# Fitting an antibody to a charged, partly helical surface

The site on this target, a bifunctional adenosylcobinamide kinase/adenosylcobinamide-phosphate guanylyltransferase, mixed acidic and basic side chains with nonpolar patches across helices and loops. A binder had to cover those patches while finding partners for the polar groups it shielded from water.

Target sequence: MTLITGPAFQGKLEYSKKHWPESIEKYFDGEDCDYALAKGADVINNYHHLIRRLLDHSIDPVTYTDELIRINPCCVVIMNDIGSGVIPIEKKDRVWREAVGRCGCLIAEHADRVIRVMCGIPTALKGELP

Starting antibody Fv: VH: QVQLVQSGAEMKKPGSSVKVSCKASGGTFKKYNIDWVRQAPGQGLEWMGGIIQYLGETKYAEKFQGRLTITADRATNTAYMELSSLRFEDTAIYYCARMDFTRNIKNYRIYWGQGTLVTVSS VL: DIVMTQSPLSLPVTPGEPASISCRSNQSSPESAASNLVNWYLQRPGQSPQVLIYFTIDRAPGVPDRFSGSGSGTDFTLKISRVEAEDVGVYYCMQVSFPVYTFGPGTKVDIK

All structures and effects were computed, and none came from experiment. Numbering is sequential along each chain. Antibody residues are labelled HC (heavy chain) or LC (light chain), and unlabelled residues are the target's. Each mutant was built on and compared with the reference, the best design up to that point.

## Leucine in place of HC Ile52, arginine in place of HC Tyr54

Relative to the starting design, these CDR-H2 substitutions made the predicted interaction stronger. Leucine packed against Arg70, as isoleucine had. The tyrosine had rested on His110, whereas arginine formed a salt bridge with Asp112. That polar pairing may have helped, though neither substitution was tested alone. This mutant became the reference.

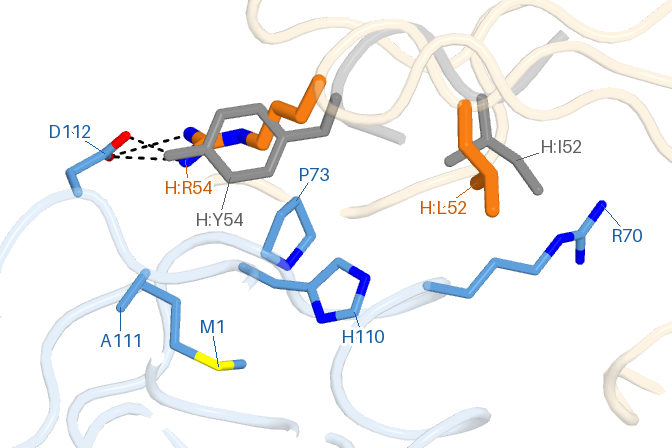
HC Arg54 and HC Leu52 near Arg70, His110 and Asp112, with old side chains gray, new ones orange and target residues blue. The close-ups each come from a single predicted structure, whose polar contacts are dashed; some don't hold up in repeat predictions, and the text doesn't count them.

## Tryptophan in place of HC Phe101, tyrosine in place of LC Phe55

The modelled interface was plausibly far less stable, with no reliable pose. HC Phe101 in CDR-H3 had made a backbone hydrogen bond with Ile71, while LC Phe55 in CDR-L2 covered Gly40 and Ile71. A larger ring or an added hydroxyl may have crowded this patch. Both phenylalanines stayed.

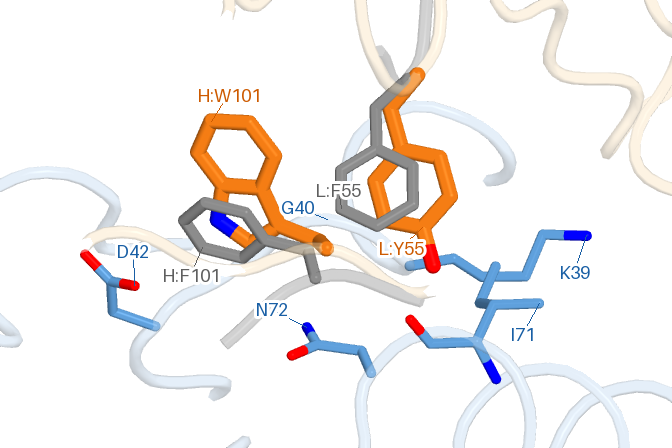
LC Tyr55 and HC Trp101 near Gly40 and Ile71, overlaid on the earlier pose.

## Phenylalanine in place of HC Lys31

In this CDR-H1 mutant, the predicted hold on the target was essentially unchanged. Lysine by then only grazed Asp112, as did phenylalanine, suggesting that the position contributed little. HC Arg54 gained a hydrogen bond to the His110 backbone, but the reference stood.

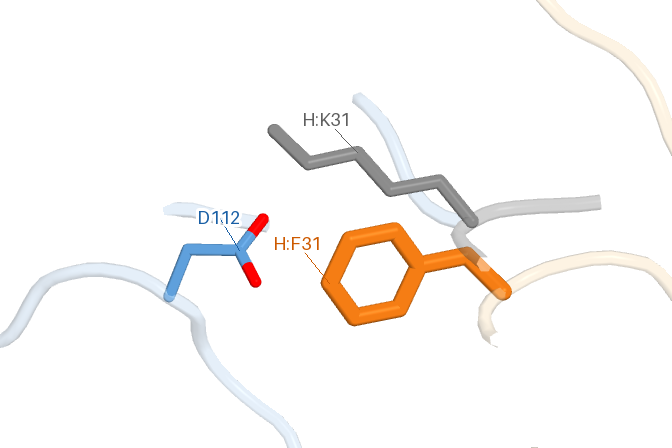
Phenylalanine in place of HC Lys31, beside Asp112.

## Aspartate in place of LC Glu31, glutamate in place of LC Asp58

This mutant lost much of its predicted affinity and was discarded. LC Glu31 in CDR-L1 had lain against Ser58, and LC Asp58 in CDR-L2 had formed a salt bridge with Lys26. No dependable pose emerged although both charges were conserved, so side-chain length may have mattered.

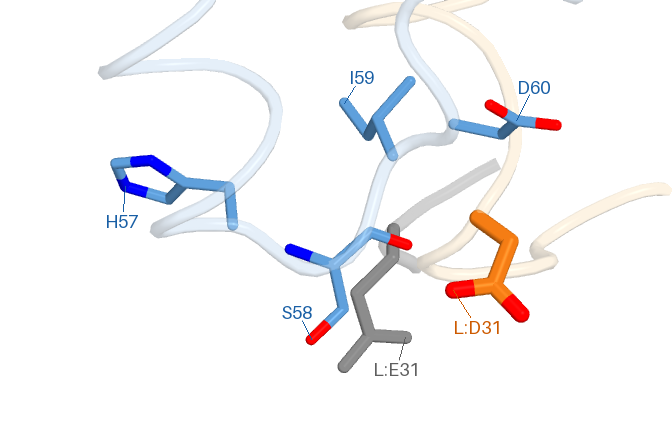
LC Asp31 near His57, Ser58 and Ile59, overlaid on the earlier pose.

## Tyrosine in place of HC Thr102

This CDR-H3 substitution made the computed interaction far weaker than the reference's. Threonine had only brushed Cys74, and the mutant could not be placed confidently. A slight contact evidently need not mean spare room: the ring may have crowded the target or reshaped its own loop. Threonine stayed.

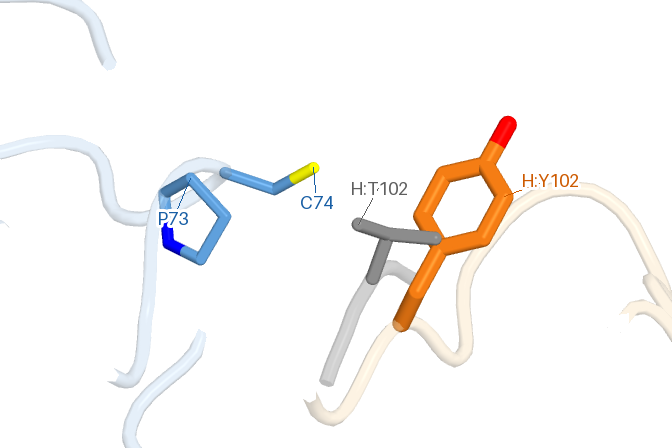
Tyrosine in place of HC Thr102, near Pro73 and Cys74.

## Methionine in place of LC Leu37, isoleucine in place of LC Val96

The predicted interface was plausibly much less stable, and its geometry was uncertain. LC Leu37 in CDR-L1 had nestled against the target's Ala36, Leu37 and Lys39, and LC Val96 in CDR-L3 against Ile71. Both replacements were hydrophobic too, pointing to shape as the difficulty. Neither was kept.

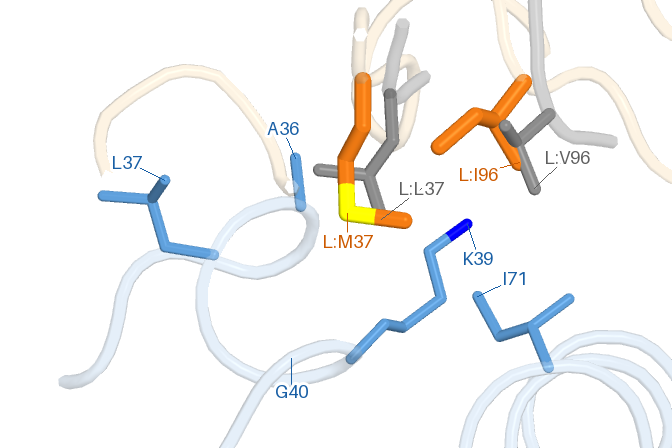
LC Met37 and LC Ile96 near the target's Ala36, Leu37, Lys39 and Ile71.

## Tyrosine in place of LC Leu37, valine in place of LC Phe98

The modelled hold on the target was far weaker, without a credible pose. The CDR-L3 phenylalanine had spread across Asp66, Glu67 and Arg70, a span valine could hardly cover. Tyrosine may also have been too bulky for the leucine's niche beside Ala36. The reference remained.

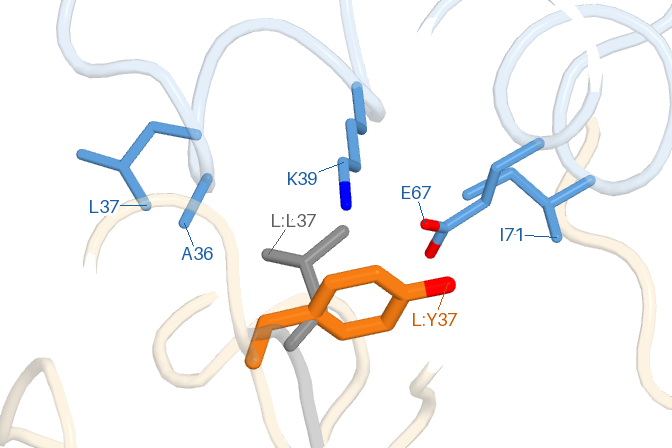
Tyrosine in place of LC Leu37, near the target's Ala36, Leu37 and Lys39.

## Aspartate in place of HC Asn33, threonine in place of LC Glu31

Predicted affinity fell sharply, and no convincing pose was found. HC Asn33 in CDR-H1 had hydrogen-bonded to the Arg70 backbone, and aspartate lacks its donor group. Threonine may also have fallen short of Ser58, which the glutamate had touched. Both substitutions were dropped.

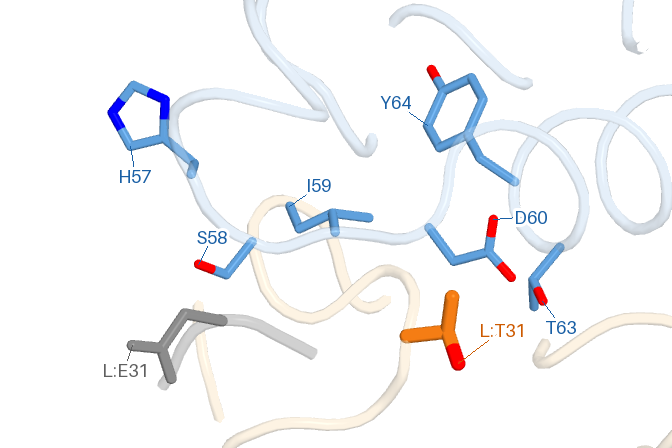
LC Thr31 near Ser58 and Ile59, overlaid on the earlier pose.

## Arginine in place of HC Tyr108

Relative to the reference, this CDR-H3 substitution strengthened the predicted interaction. Tyrosine had made no lasting contact, but arginine hydrogen-bonded to Asn72. Nearby, HC Phe101 met Pro73, HC Ile105 made a backbone hydrogen bond with Asp42, and HC Lys106 reached Glu25. The long, flexible donor seemed to help seat the whole loop, and the mutant became the reference.

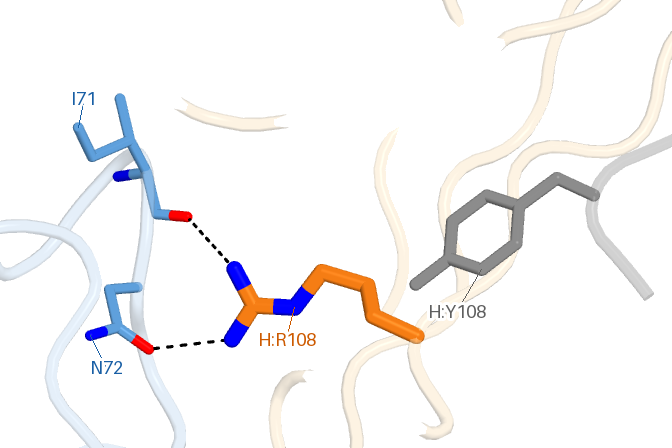
Arginine in place of HC Tyr108 near Ile71 and Asn72, with the old binder overlaid on the new pose.

## Asparagine in place of HC Arg108, histidine in place of LC Ser97

The computed interface was plausibly less stable. Asparagine, probably too short, lost the Asn72 bond, while histidine in CDR-L3 skimmed Glu67 as serine had. HC Phe101 left Pro73 and HC Ile105 lost its Asp42 bond. New contacts, including a salt bridge from HC Arg103 to Asp42, apparently did not compensate, so the reference stood.

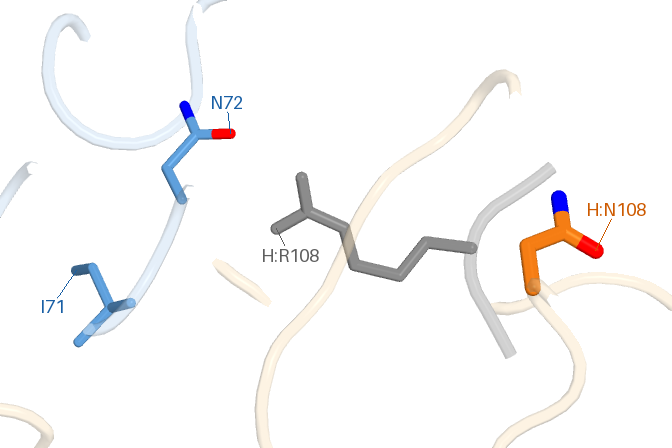
Asparagine in place of HC Arg108, near Ile71 and Asn72.

## Histidine in place of HC Ile105, tyrosine in place of LC Pro99

In this mutant, the predicted hold was stronger. Histidine in CDR-H3 preserved isoleucine's Lys26 packing and backbone bond to Asp42, adding packing against Glu25 and Asp42 and another hydrogen bond to the latter. In CDR-L3, where proline had made no stable contact, tyrosine hydrogen-bonded to Asp66 and lay against it and Arg70.

HC Asn104 also bonded to Glu22 and HC Arg108 to the Gly40 backbone, although HC Lys31 lost a salt bridge with Asp112. Rings that both pack and donate hydrogen bonds likely suited these acidic patches. The pair was carried forward, their separate contributions unknown.

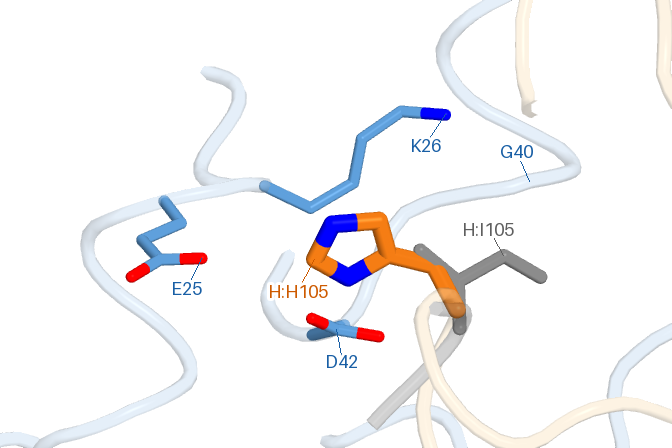
Histidine in place of HC Ile105, among Glu25, Lys26 and Asp42.

## Valine in place of HC Arg103, leucine in place of LC Ile57

This mutant lost predicted affinity and was set aside. Valine in CDR-H3 packed against Cys74, which arginine had scarcely reached, and leucine in CDR-L2 preserved the contact with the target's Leu37. These contacts did not explain the decline.

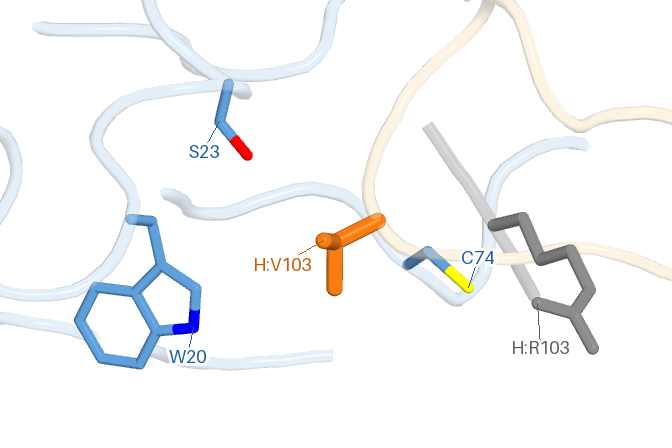
Valine in place of HC Arg103 near Cys74, with the old binder overlaid on the new pose.

## Isoleucine in place of HC Leu52, aspartate in place of LC Ser35

These substitutions made the modelled interaction far weaker, leaving no trustworthy pose. LC Ser35 in CDR-L1 had made a backbone hydrogen bond with Lys39 and sat against Tyr64, where a charge might be costly to bury. Isoleucine had packed against Arg70 in the starting design, so aspartate was the likelier cause. Neither was adopted.

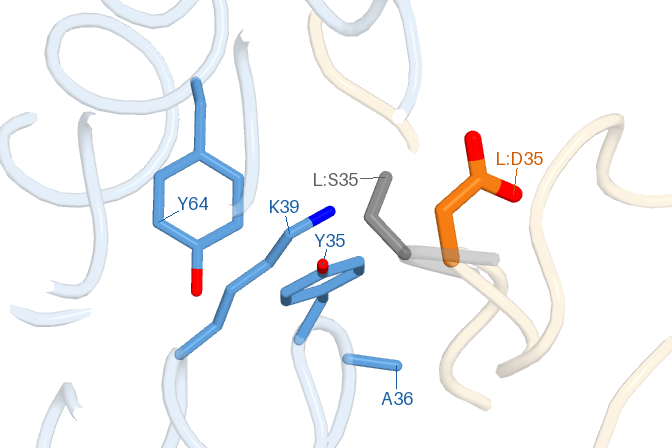
Aspartate in place of LC Ser35, near Lys39 and Tyr64.

## Histidine in place of HC Arg54, leucine in place of LC Ile57

The predicted interface was plausibly as stable as before. Arginine by then bonded to the Ile69 and His110 backbones and touched Pro73. Histidine bonded to the Ile69 and Arg70 backbones and packed against Arg70 and Pro73, suggesting that hydrogen bonding mattered more here than charge. The new leucine again met the target's Leu37, and its apparent tolerance cast suspicion on HC Val103 in the earlier pairing. The reference was retained.

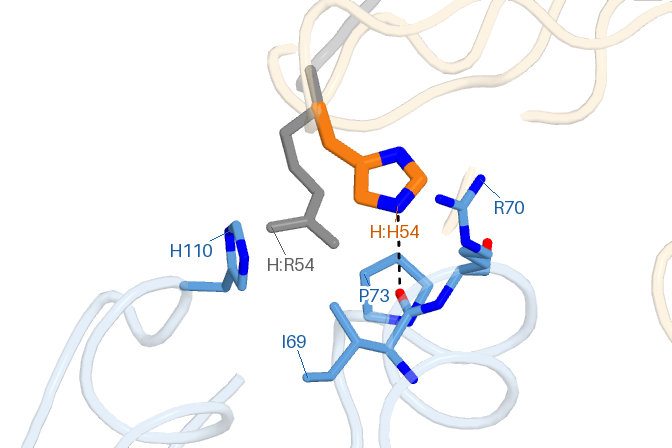
Histidine in place of HC Arg54, near Ile69, Arg70, Pro73 and His110.

## Valine in place of LC Leu37, tryptophan in place of LC Asp58

The computed hold on the target was far weaker. Valine reached only Ala36. Tryptophan traded the Lys26 salt bridge for packing against the target's Lys26, Phe28, Leu37 and Gly40. HC His105 lost its Lys26 packing and backbone bond to Asp42, and HC Asn104 released Glu22. The added contacts seemingly could not replace this network, and the mutant was discarded.

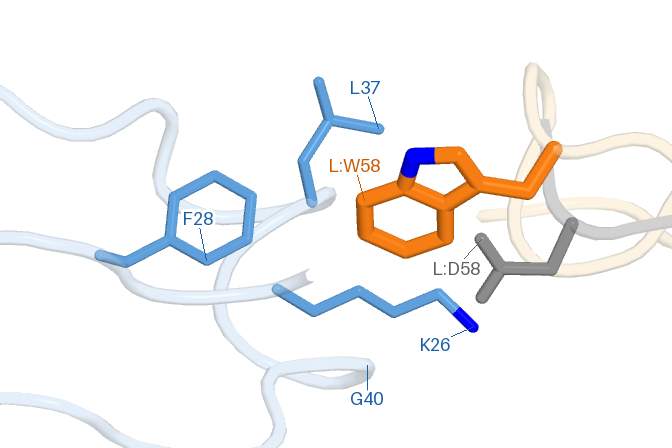
Tryptophan in place of LC Asp58, near the target's Lys26, Phe28, Leu37 and Gly40.

## Valine in place of LC Ala33

This CDR-L1 mutant roughly kept its predicted affinity. Neither side chain engaged the target consistently. The bond from HC Asn104 to Glu22 disappeared at little apparent cost, suggesting that it was dispensable. Alanine stayed.

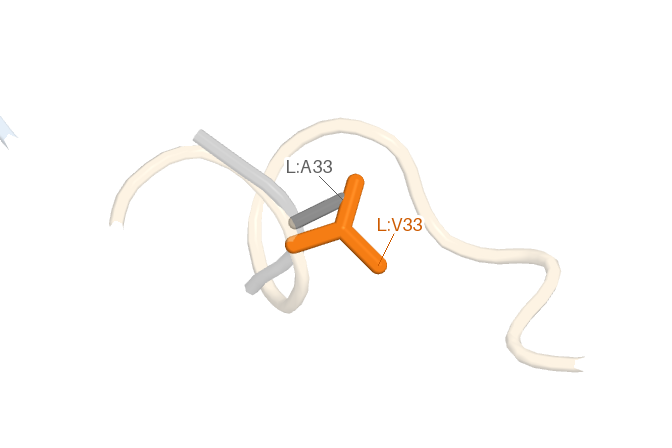
Valine in place of LC Ala33, with no target residue close enough to draw.

## Leucine in place of LC Glu31, tryptophan in place of LC Ser97

Relative to the reference, the predicted interaction was much weaker. Like their predecessors, leucine only skirted His57, Ser58 and Ile59, and tryptophan Glu67. The damage may have been indirect: HC His105 lost its Lys26 packing and backbone bond to Asp42, while HC Arg103 approached the like-charged Lys26. Both substitutions were rejected.

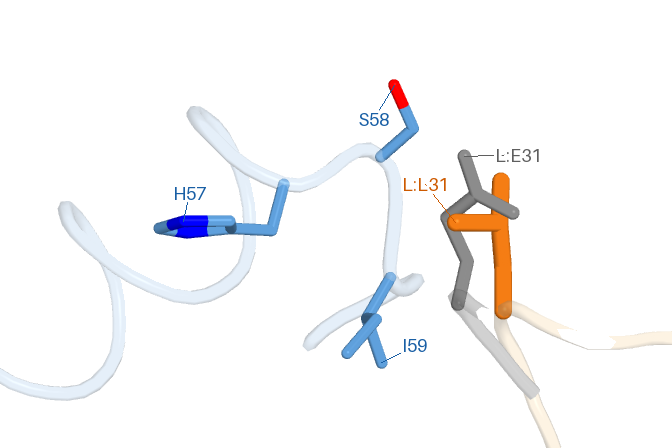
Leucine in place of LC Glu31, near His57, Ser58 and Ile59.

## What the predictions favored

The best design carried HC Leu52, HC Arg54, HC His105, HC Arg108 and LC Tyr99. Its interface was confidently modelled, and its predicted binding was far stronger than at the start.

Final sequence: VH: QVQLVQSGAEMKKPGSSVKVSCKASGGTFKKYNIDWVRQAPGQGLEWMGGILQRLGETKYAEKFQGRLTITADRATNTAYMELSSLRFEDTAIYYCARMDFTRNHKNRRIYWGQGTLVTVSS VL: DIVMTQSPLSLPVTPGEPASISCRSNQSSPESAASNLVNWYLQRPGQSPQVLIYFTIDRAPGVPDRFSGSGSGTDFTLKISRVEAEDVGVYYCMQVSFYVYTFGPGTKVDIK

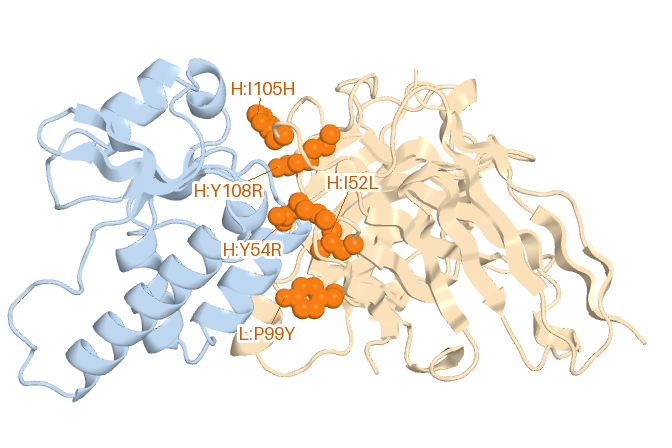
The final complex, with the target pale blue, the binder pale orange and substituted side chains as orange spheres.

The predictions favored side chains that could both reach and hydrogen-bond: arginine at HC 108 for Asn72 and Gly40, histidine at HC 105 for Asp42, tyrosine at LC 99 for Asp66, and arginine or histidine at HC 54 for the backbone around Ile69. Salt bridges joined HC Glu57 to Arg70, HC Lys106 to Glu25 and LC Asp58 to Lys26. Nonpolar packing came from HC Leu52 and HC Leu55 at Arg70, HC Phe101 at Pro73, LC Leu37 at Ala36, LC Phe55 at Ile71 and LC Phe98 at Thr63.

The predictions disfavored a bulky ring at HC 102. On the less certain evidence of paired substitutions, they also argued against shortening HC Arg108, charging LC Ser35, enlarging LC Ser97, or replacing LC Glu31, LC Leu37 or LC Asp58, even with close chemical relatives.